# Shaping a minibinder for a Pseudoalteromonas isochorismatase

A single phenylalanine stood out as the only aromatic residue in the binding site on this target, an isochorismatase from Pseudoalteromonas. The binder was a helical miniprotein of 90 residues. All structures and outcomes here came from computer prediction, and none was measured in an experiment.

Target sequence, possibly one domain of the protein: MSKLNETEIKKQLSDLMPFHQGEIHDSDNLIALGLDSMSILKLLNQWRSRGADVSFSALVEEPTLAAWKNKLLS

Starting binder: EEEDEEDDEDERLFEFALEELAELLRALEESDDDDEEIKRKEITILMYILALFKYASEFGISESARRRFRRHSRAFIRYRRRKRRKKKKQ

Computed backbone of the complex, before any changes:
Amino acid sequence: MSKLNETEIKKQLSDLMPFHQGEIHDSDNLIALGLDSMSILKLLNQWRSRGADVSFSALVEEPTLAAWKNKLLS
Amino acid sequence: EEEDEEDDEDERLFEFALEELAELLRALEESDDDDEEIKRKEITILMYILALFKYASEFGISESARRRFRRHSRAFIRYRRRKRRKKKKQ
Repeated sequence: MSKLNETEIKKQLSDLMPFHQGEIHDSDNLIALGLDSMSILKLLNQWRSRGADVSFSALVEEPTLAAWKNKLLS
Repeated sequence: EEEDEEDDEDERLFEFALEELAELLRALEESDDDDEEIKRKEITILMYILALFKYASEFGISESARRRFRRHSRAFIRYRRRKRRKKKKQ
């Protein structure tokens, strides 16, 4: 059931950061790359509907791709 | 009163975030953590408020939910004012 993977996460992030071009790296700060808080809420809603148990506060406290992958994929 | 299958996804996300915001505000008022932890919690609350403000302006969010959002936002502002007054008295 858990089909959420790194490729999908990167695509969702890329779709929500139209000003950022290029690859998103594990250590990149997603908020600094242009991901705003509304986009984070939209992603959170989608991820929670697929069974992820993660909070908004957990995401914004460590806004890196590495941290988010760890919370979503583990 | 609509019981139809409207797209309630926006409203549900908004209400979920309001619940989390309310809990963050309560936790902030009840704990006196170190300066870094308090600052981190305050930043998180600010990001919630910004997200909800933008979300409510772009999506059809009920007036009842908007009223609750404004109440939480004002509560945060009052908390900040009370905390500044406490530090001034010391």

The binder's first two helices faced the target, with Tyr48 resting against that phenylalanine, Phe56. Each step changed only the binder, starting from the best design so far, and was judged against that design.

## 1. E20G/T44Q/Y48N/Y55I

In helix 1, Glu20 grazed the target's Ser55, Phe56 and Ser57. In helix 2, Thr44 lay against target Val60 and Tyr48 against Phe56, while Tyr55 brushed Met38 and Lys42. Predicted binding was weaker with the four changes, and they were dropped. No reliable binding arrangement emerged. Removing two rings may have cost nonpolar contact, and glycine can loosen a helix, but the effects could not be separated.

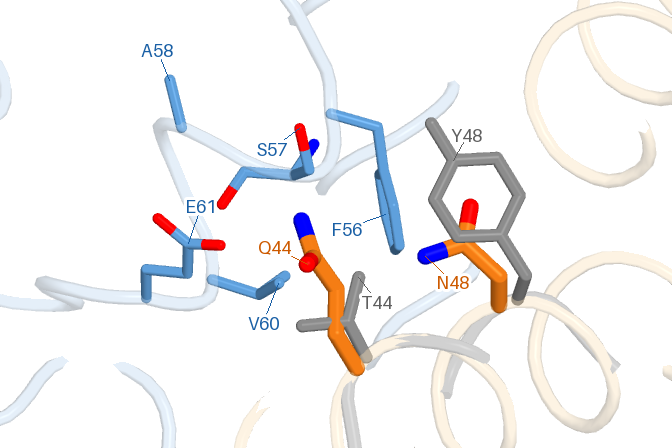
T44Q/Y48N, overlaid on the earlier pose near target Phe56 and Val60, with old side chains gray, new ones orange and target residues blue. These views use one predicted model apiece and draw its polar contacts as dashes; the text counts only contacts that most of the models share.

## 2. T44Y/M47Y

Thr44 and Met47, a turn apart in helix 2, both touched target Val60, and Met47 also reached Ile31. The pair of tyrosines was expected to hurt and was not kept. The binder could not be placed with confidence, perhaps because two rigid rings crowded this patch.

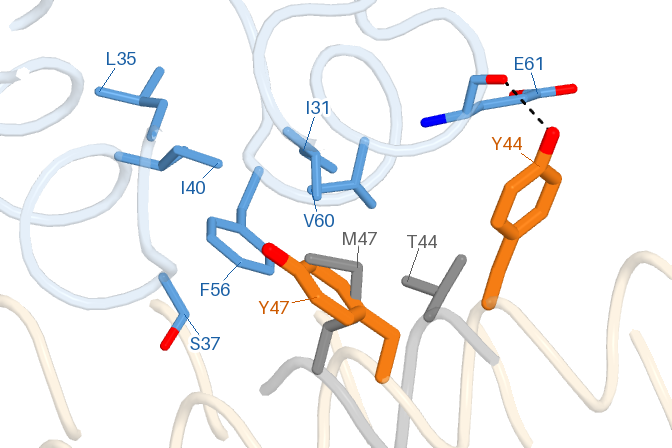
T44Y/M47Y near the target's Ile31, Phe56 and Val60.

## 3. Y48L

This change replaced the ring that met target Phe56. Predicted binding was stronger, making this the best design so far. Leu48 touched both Phe56 and Leu41, and the binder shifted: its Leu13 gained target Met38 and Lys42 but left Asn45, its Phe16 traded Arg48 for Leu41, and its Met47 left Ile31. A compact hydrophobic side chain probably allowed a different fit around target Leu41.

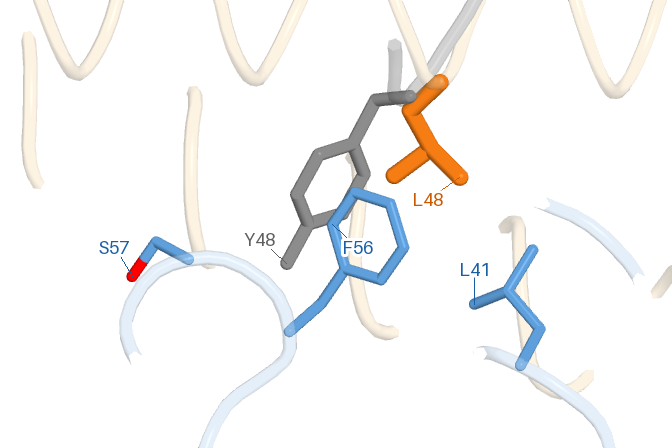
Y48L beside the target's Leu41, Phe56 and Ser57.

## 4. L13Q

Leu13, in helix 1, now lay against target Met38, Leu41 and Lys42. Glutamine was predicted to be harmless but no better, so leucine stayed. In another shifted pose, Gln13 hydrogen-bonded to target Asn45 and Glu20 to the backbone of target Phe56, while the binder's Phe16 lost Leu41, Leu44 and Asn45. Polar gains seemed to balance the lost packing.

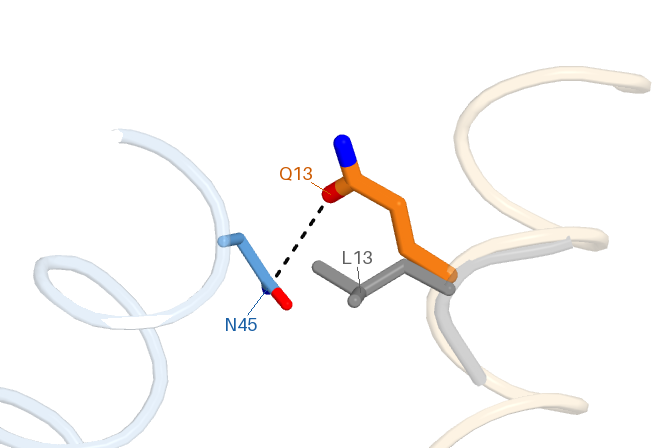
L13Q beside target Asn45, with the old binder overlaid on the new pose.

## 5. L48Y/Y55F

Leu48 bridged target Leu41 and Phe56, and Tyr55 rested on Met38. Predicted binding was much weaker, and the pair was discarded. No dependable pose was found. With Tyr48 restored, this was simply the starting design, which did have a pose, minus one hydroxyl at position 55. That hydroxyl apparently mattered, though no recognized hydrogen bond explained why.

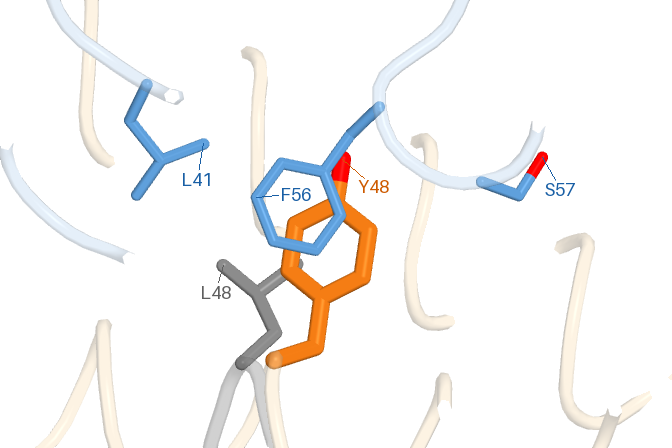
L48Y near the target's Leu41, Phe56 and Ser57.

## 6. L13E/A17N/L48Y/A75R

Leu13 touched target Met38, Leu41 and Lys42, Ala17 touched Leu41, and Leu48 touched Leu41 and Phe56. Ala75, in helix 3, had no lasting contact. Together the changes were expected to help, and all four were carried forward.

The binder shifted again. Glu13 hydrogen-bonded to target Asn45, and Asn17 to both Asn45 and Arg48 while still touching Leu41. Tyr48 and Met47 met target Phe56, the binder's Phe16 returned to Arg48, and Arg75 made no steady contact. Helix 1 plausibly benefited from offering polar partners to polar target residues, although no single change could be credited.

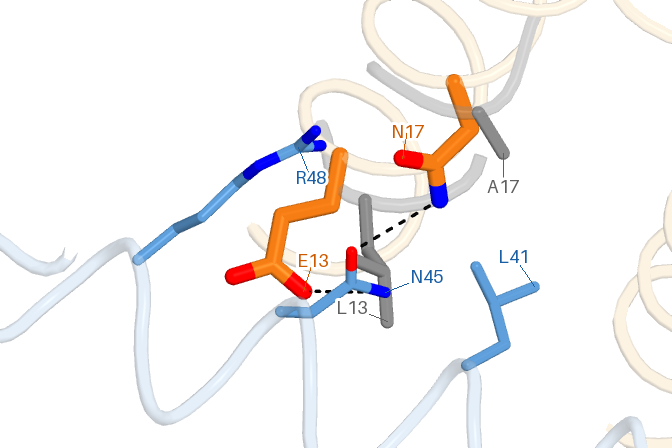
L13E/A17N near target Leu41, Asn45 and Arg48, with the old binder overlaid on the new pose.

## 7. F16W/M47H

Phe16 lay against target Arg48, and Met47 nestled among Ile31, Ser37, Phe56 and Val60. The pair was predicted to be harmful and was set aside. Trp16 still met Arg48. His47 kept Ile31 and Phe56 and hydrogen-bonded to Ser37, but lost Val60. A polar ring may have filled this largely hydrophobic patch less well than flexible methionine, though tryptophan could share the blame.

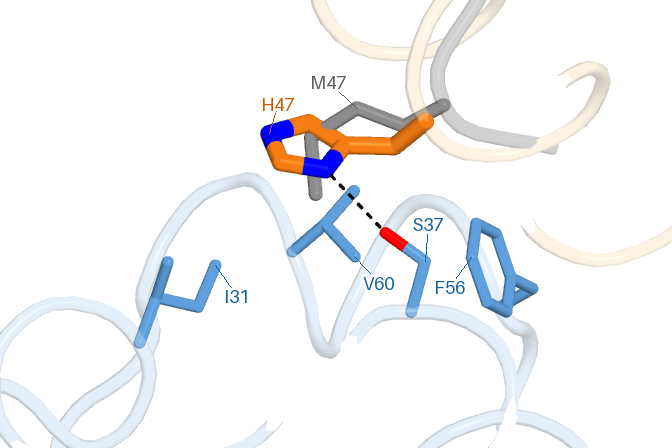
M47H among the target's Ile31, Ser37, Phe56 and Val60.

## 8. T44S

Thr44 sat against target Ser57 and Val60. Serine was expected to hurt badly, so threonine stayed. The variant had no trustworthy pose. Serine keeps the hydroxyl and lacks only a methyl group, which suggested that this methyl helped seat helix 2 against the target.

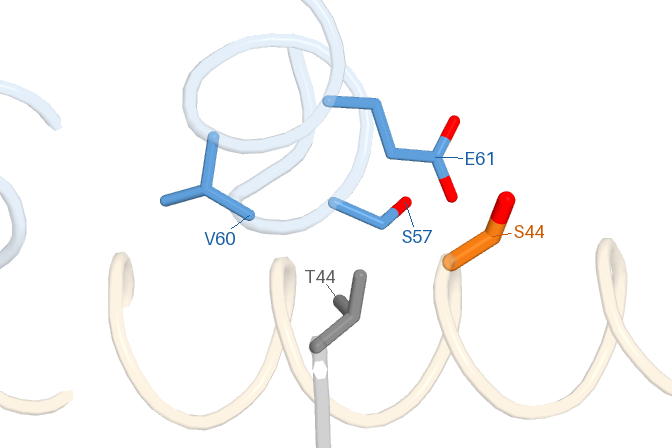
T44S, overlaid on the earlier pose near target Ser57, Val60 and Glu61.

## 9. E58I

Glu58, in helix 2, leaned on target Met38. With isoleucine, predicted binding was far weaker, and the change was rejected. The binder could no longer be positioned reliably. The Met38 contact did not explain this, since isoleucine ordinarily suits methionine. Perhaps the negative charge mattered, with target Lys42 nearby.

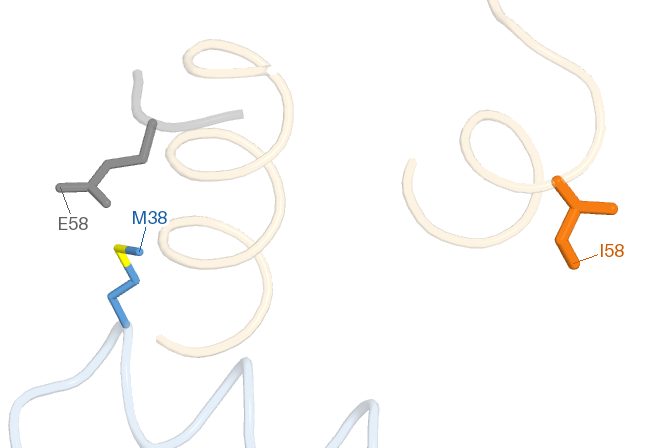
E58I, overlaid on the earlier pose beside target Met38.

## 10. F59Y

Phe59, in helix 2, only skimmed target Met38 and Lys42. Tyrosine was predicted to be helpful and joined the best design so far. Tyr59 formed a hydrogen bond to Lys42. The added hydroxyl was the only chemical difference, so giving the lysine's charged tip an acceptor was the likely benefit.

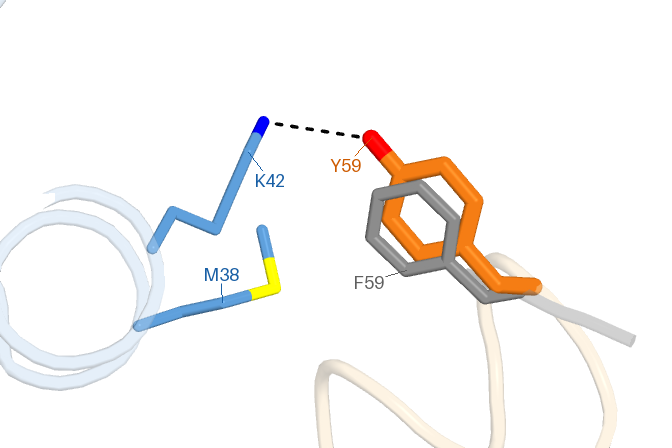
F59Y beside the target's Met38 and Lys42.

## 11. F16Q/N17Q

Phe16 rested on target Arg48, and Asn17 hydrogen-bonded to Asn45. Predicted binding was weaker with two glutamines, and neither was kept. Gln16 hardly reached Arg48, while Gln17 retained the Asn45 bond and touched Leu41. Target Lys42 exchanged its hydrogen bond with Tyr59 for a salt bridge with Glu58. Either that exchange or the missing ring could have contributed.

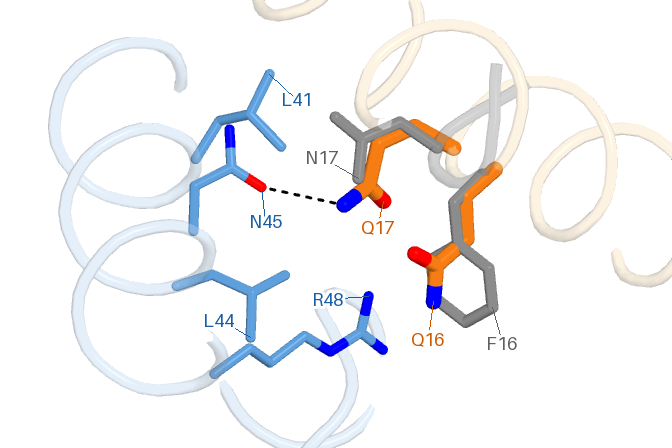
F16Q/N17Q near the target's Leu41, Leu44, Asn45 and Arg48.

## 12. N17W

Asn17 supplied a hydrogen bond from helix 1 to target Asn45. Tryptophan was predicted to be very harmful and was discarded. It spread over target Leu41, Lys42 and Asn45 without making that bond, and the binder's Thr44 lost Val60. The large ring probably disturbed the seating of helix 2 as well as removing a polar partner.

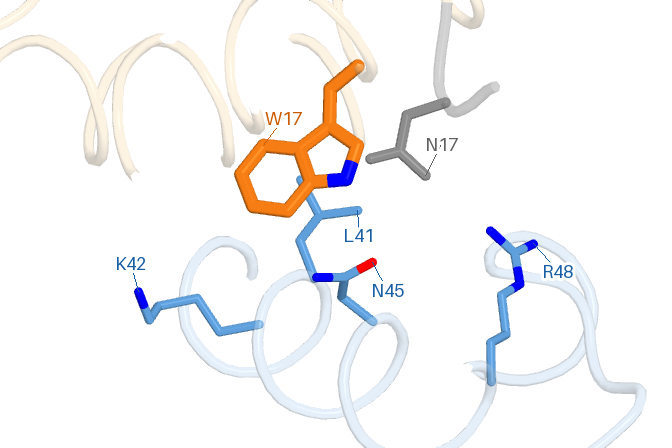
N17W near the target's Leu41, Lys42, Asn45 and Arg48.

## 13. E13Q/F14M

Glu13 lay against target Asn45, and its neighbor Phe14 had no stable contact with the target. The pair was expected to help, and both changes were adopted. Gln13 still touched Asn45, Met14 again made no steady contact, and Tyr59 now also packed against target Lys42. These small differences did not clearly account for the gain or show which change produced it.

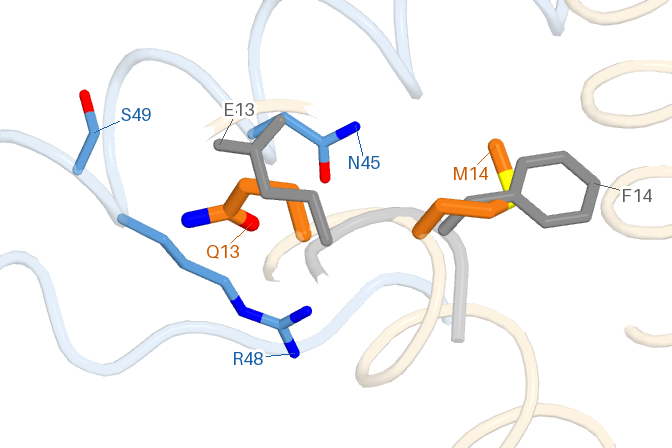
E13Q/F14M near the target's Asn45, Arg48 and Ser49.

## 14. T44S

In the updated binder, Thr44 still touched target Ser57 and Val60. Predicted binding was again much weaker with serine, and threonine remained. As in step 8, no credible pose appeared, so the changes adopted since then evidently could not make up for the missing methyl.

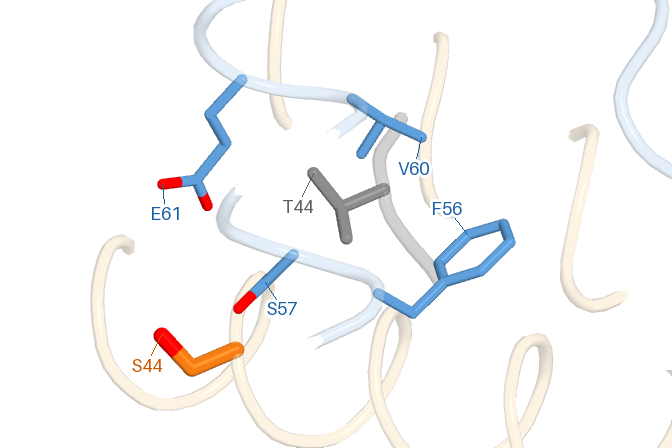
T44S, overlaid on the earlier pose near target Phe56, Ser57, Val60 and Glu61.

## 15. N17Q/L24K/R40L/Y59R

Asn17 hydrogen-bonded to target Asn45, and Leu24 in helix 1 grazed Ser57. In helix 2, Arg40 lay against target Glu61, and Tyr59 bonded to and packed against Lys42. The combination was expected to hurt greatly and was dropped. Its placement was uncertain. Arg59 might have repelled Lys42, and Leu40 removed a positive charge beside Glu61, but neither effect was tested alone.

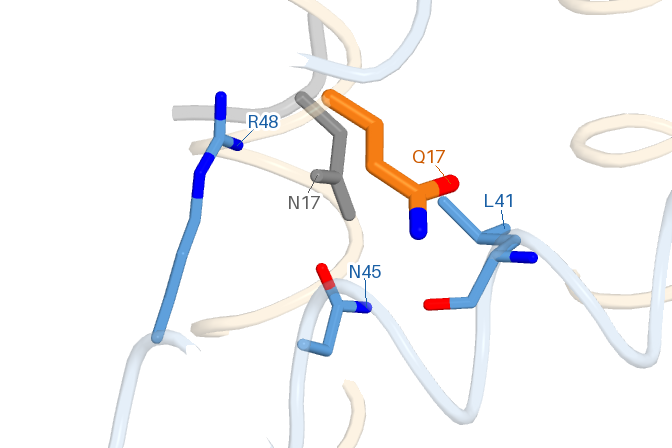
N17Q, overlaid on the earlier pose near target Leu41, Asn45 and Arg48.

## 16. E20Y/R40K/T44N/Y48L

Glu20 now formed a salt bridge with target Arg48. Arg40 touched Glu61, Thr44 touched Ser57 and Val60, and Tyr48 touched Phe56. This set was predicted to be strongly harmful and was not retained. It yielded no convincing pose. Losing the salt bridge and the threonine methyl were both plausible causes. Leucine at position 48 had been favored in step 3, though in a different setting.

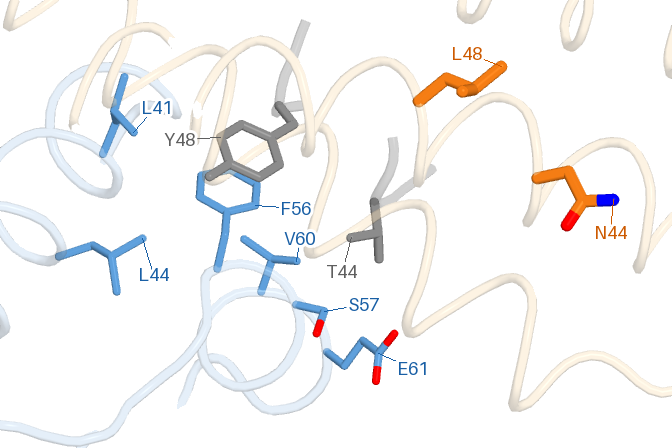
T44N/Y48L, overlaid on the earlier pose near target Leu41, Phe56 and Val60.

## 17. N17A

This change removed the amide that hydrogen-bonded to target Asn45. Predicted binding was weaker, so asparagine stayed. Ala17 made no lasting contact, and although Gln13 bonded to the backbone of Asn45, Tyr55 and Tyr59 lost their packing against target Lys42. With both alanine and tryptophan disfavored, position 17 seemed to suit a modest side chain able to bond with Asn45.

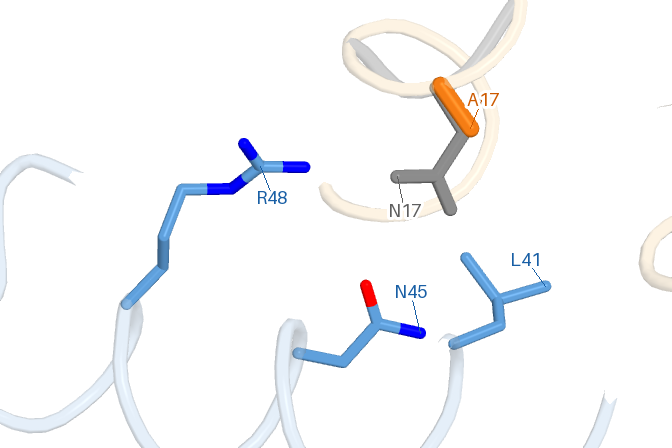
N17A near the target's Leu41, Asn45 and Arg48.

## 18. L50D

Leu50, in helix 2, made only glancing contact with target Ser37. Aspartate was expected neither to help nor to hurt, and leucine was retained. Asp50 hydrogen-bonded to Ser37, but the binder's Lys54 lost its salt bridge to target Asp36. One polar interaction apparently offset the other.

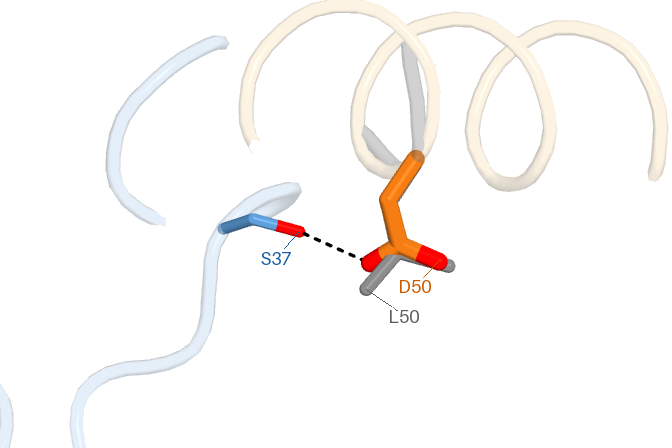
L50D beside the target's Ser37.

## 19. E9N/Q13E/F16E/T44V

In helix 1, Glu9 brushed target Ser49, Gln13 touched Asn45 and Phe16 touched Arg48. Thr44 sat against Ser57 and Val60. The four changes were predicted to be harmless overall, with no gain, and were not adopted.

Asn9 and Glu16 made no steady contact, and Glu13 kept Asn45. Val44 met target Ser57 and Glu61 rather than Val60, and Tyr48 gained Leu41. Valine shares threonine's branched shape and was the only replacement at position 44 to retain a pose. Shape therefore seemed more important than the hydroxyl, although the accompanying changes could have masked a cost.

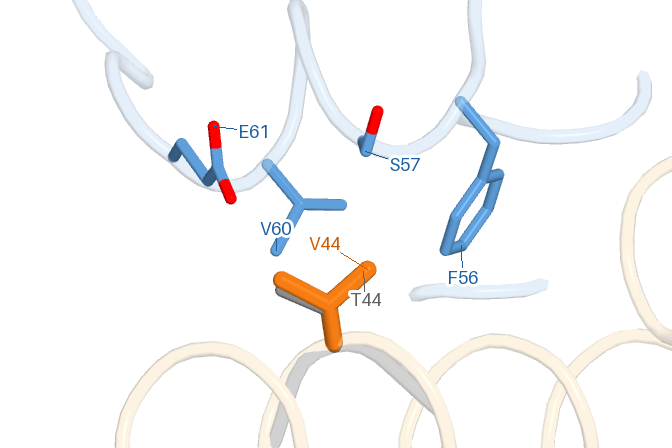
T44V near the target's Phe56, Ser57, Val60 and Glu61.

## The resulting design

The best design overall came from step 13 and differed from the start by L13Q/F14M/A17N/F59Y/A75R. Its predicted binding was far stronger than the starting binder's, and its interface was modelled with confidence.

Final binder: EEEDEEDDEDERQMEFNLEELAELLRALEESDDDDEEIKRKEITILMYILALFKYASEYGISESARRRFRRHSRRFIRYRRRKRRKKKKQ

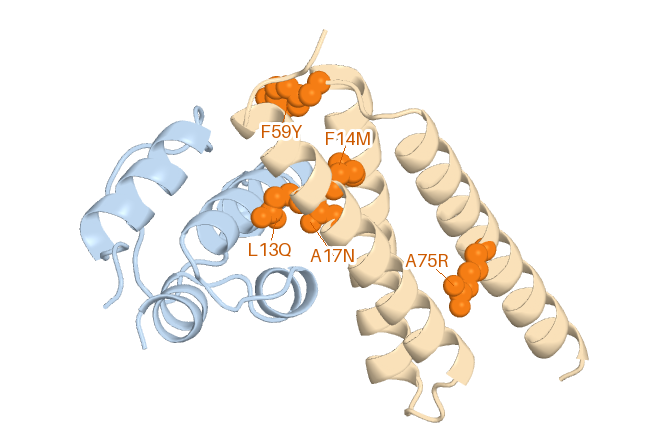
The whole final complex, with the target pale blue, the binder pale orange and the side chains that differ from the start as orange spheres.

## What this target wants from a binder

The predictions favored a mostly hydrophobic face on helix 2, covering target Ile31, Leu41, Phe56 and Val60. It comprised a small branched residue at position 44, flexible Met47, tyrosine or in one setting leucine at 48, and Ala51 and Leu52. The backbone of Ala51 also hydrogen-bonded to target Ser37.

Around that face they favored polar partners: Asn17 for target Asn45, and the Tyr55 and Tyr59 pair by Lys42. The best design also matched charges, placing Glu20 by target Arg48, Lys54 by Asp36 and Arg40 by Glu61, though these positions were never changed alone. Positions 13, 16 and 50 appeared more tolerant.

The predictions argued against serine at binder position 44, alanine or tryptophan at 17, isoleucine at 58, and leaving either ring at 55 or 59 without its hydroxyl. Extra contacts were not enough when they came at the expense of existing ones.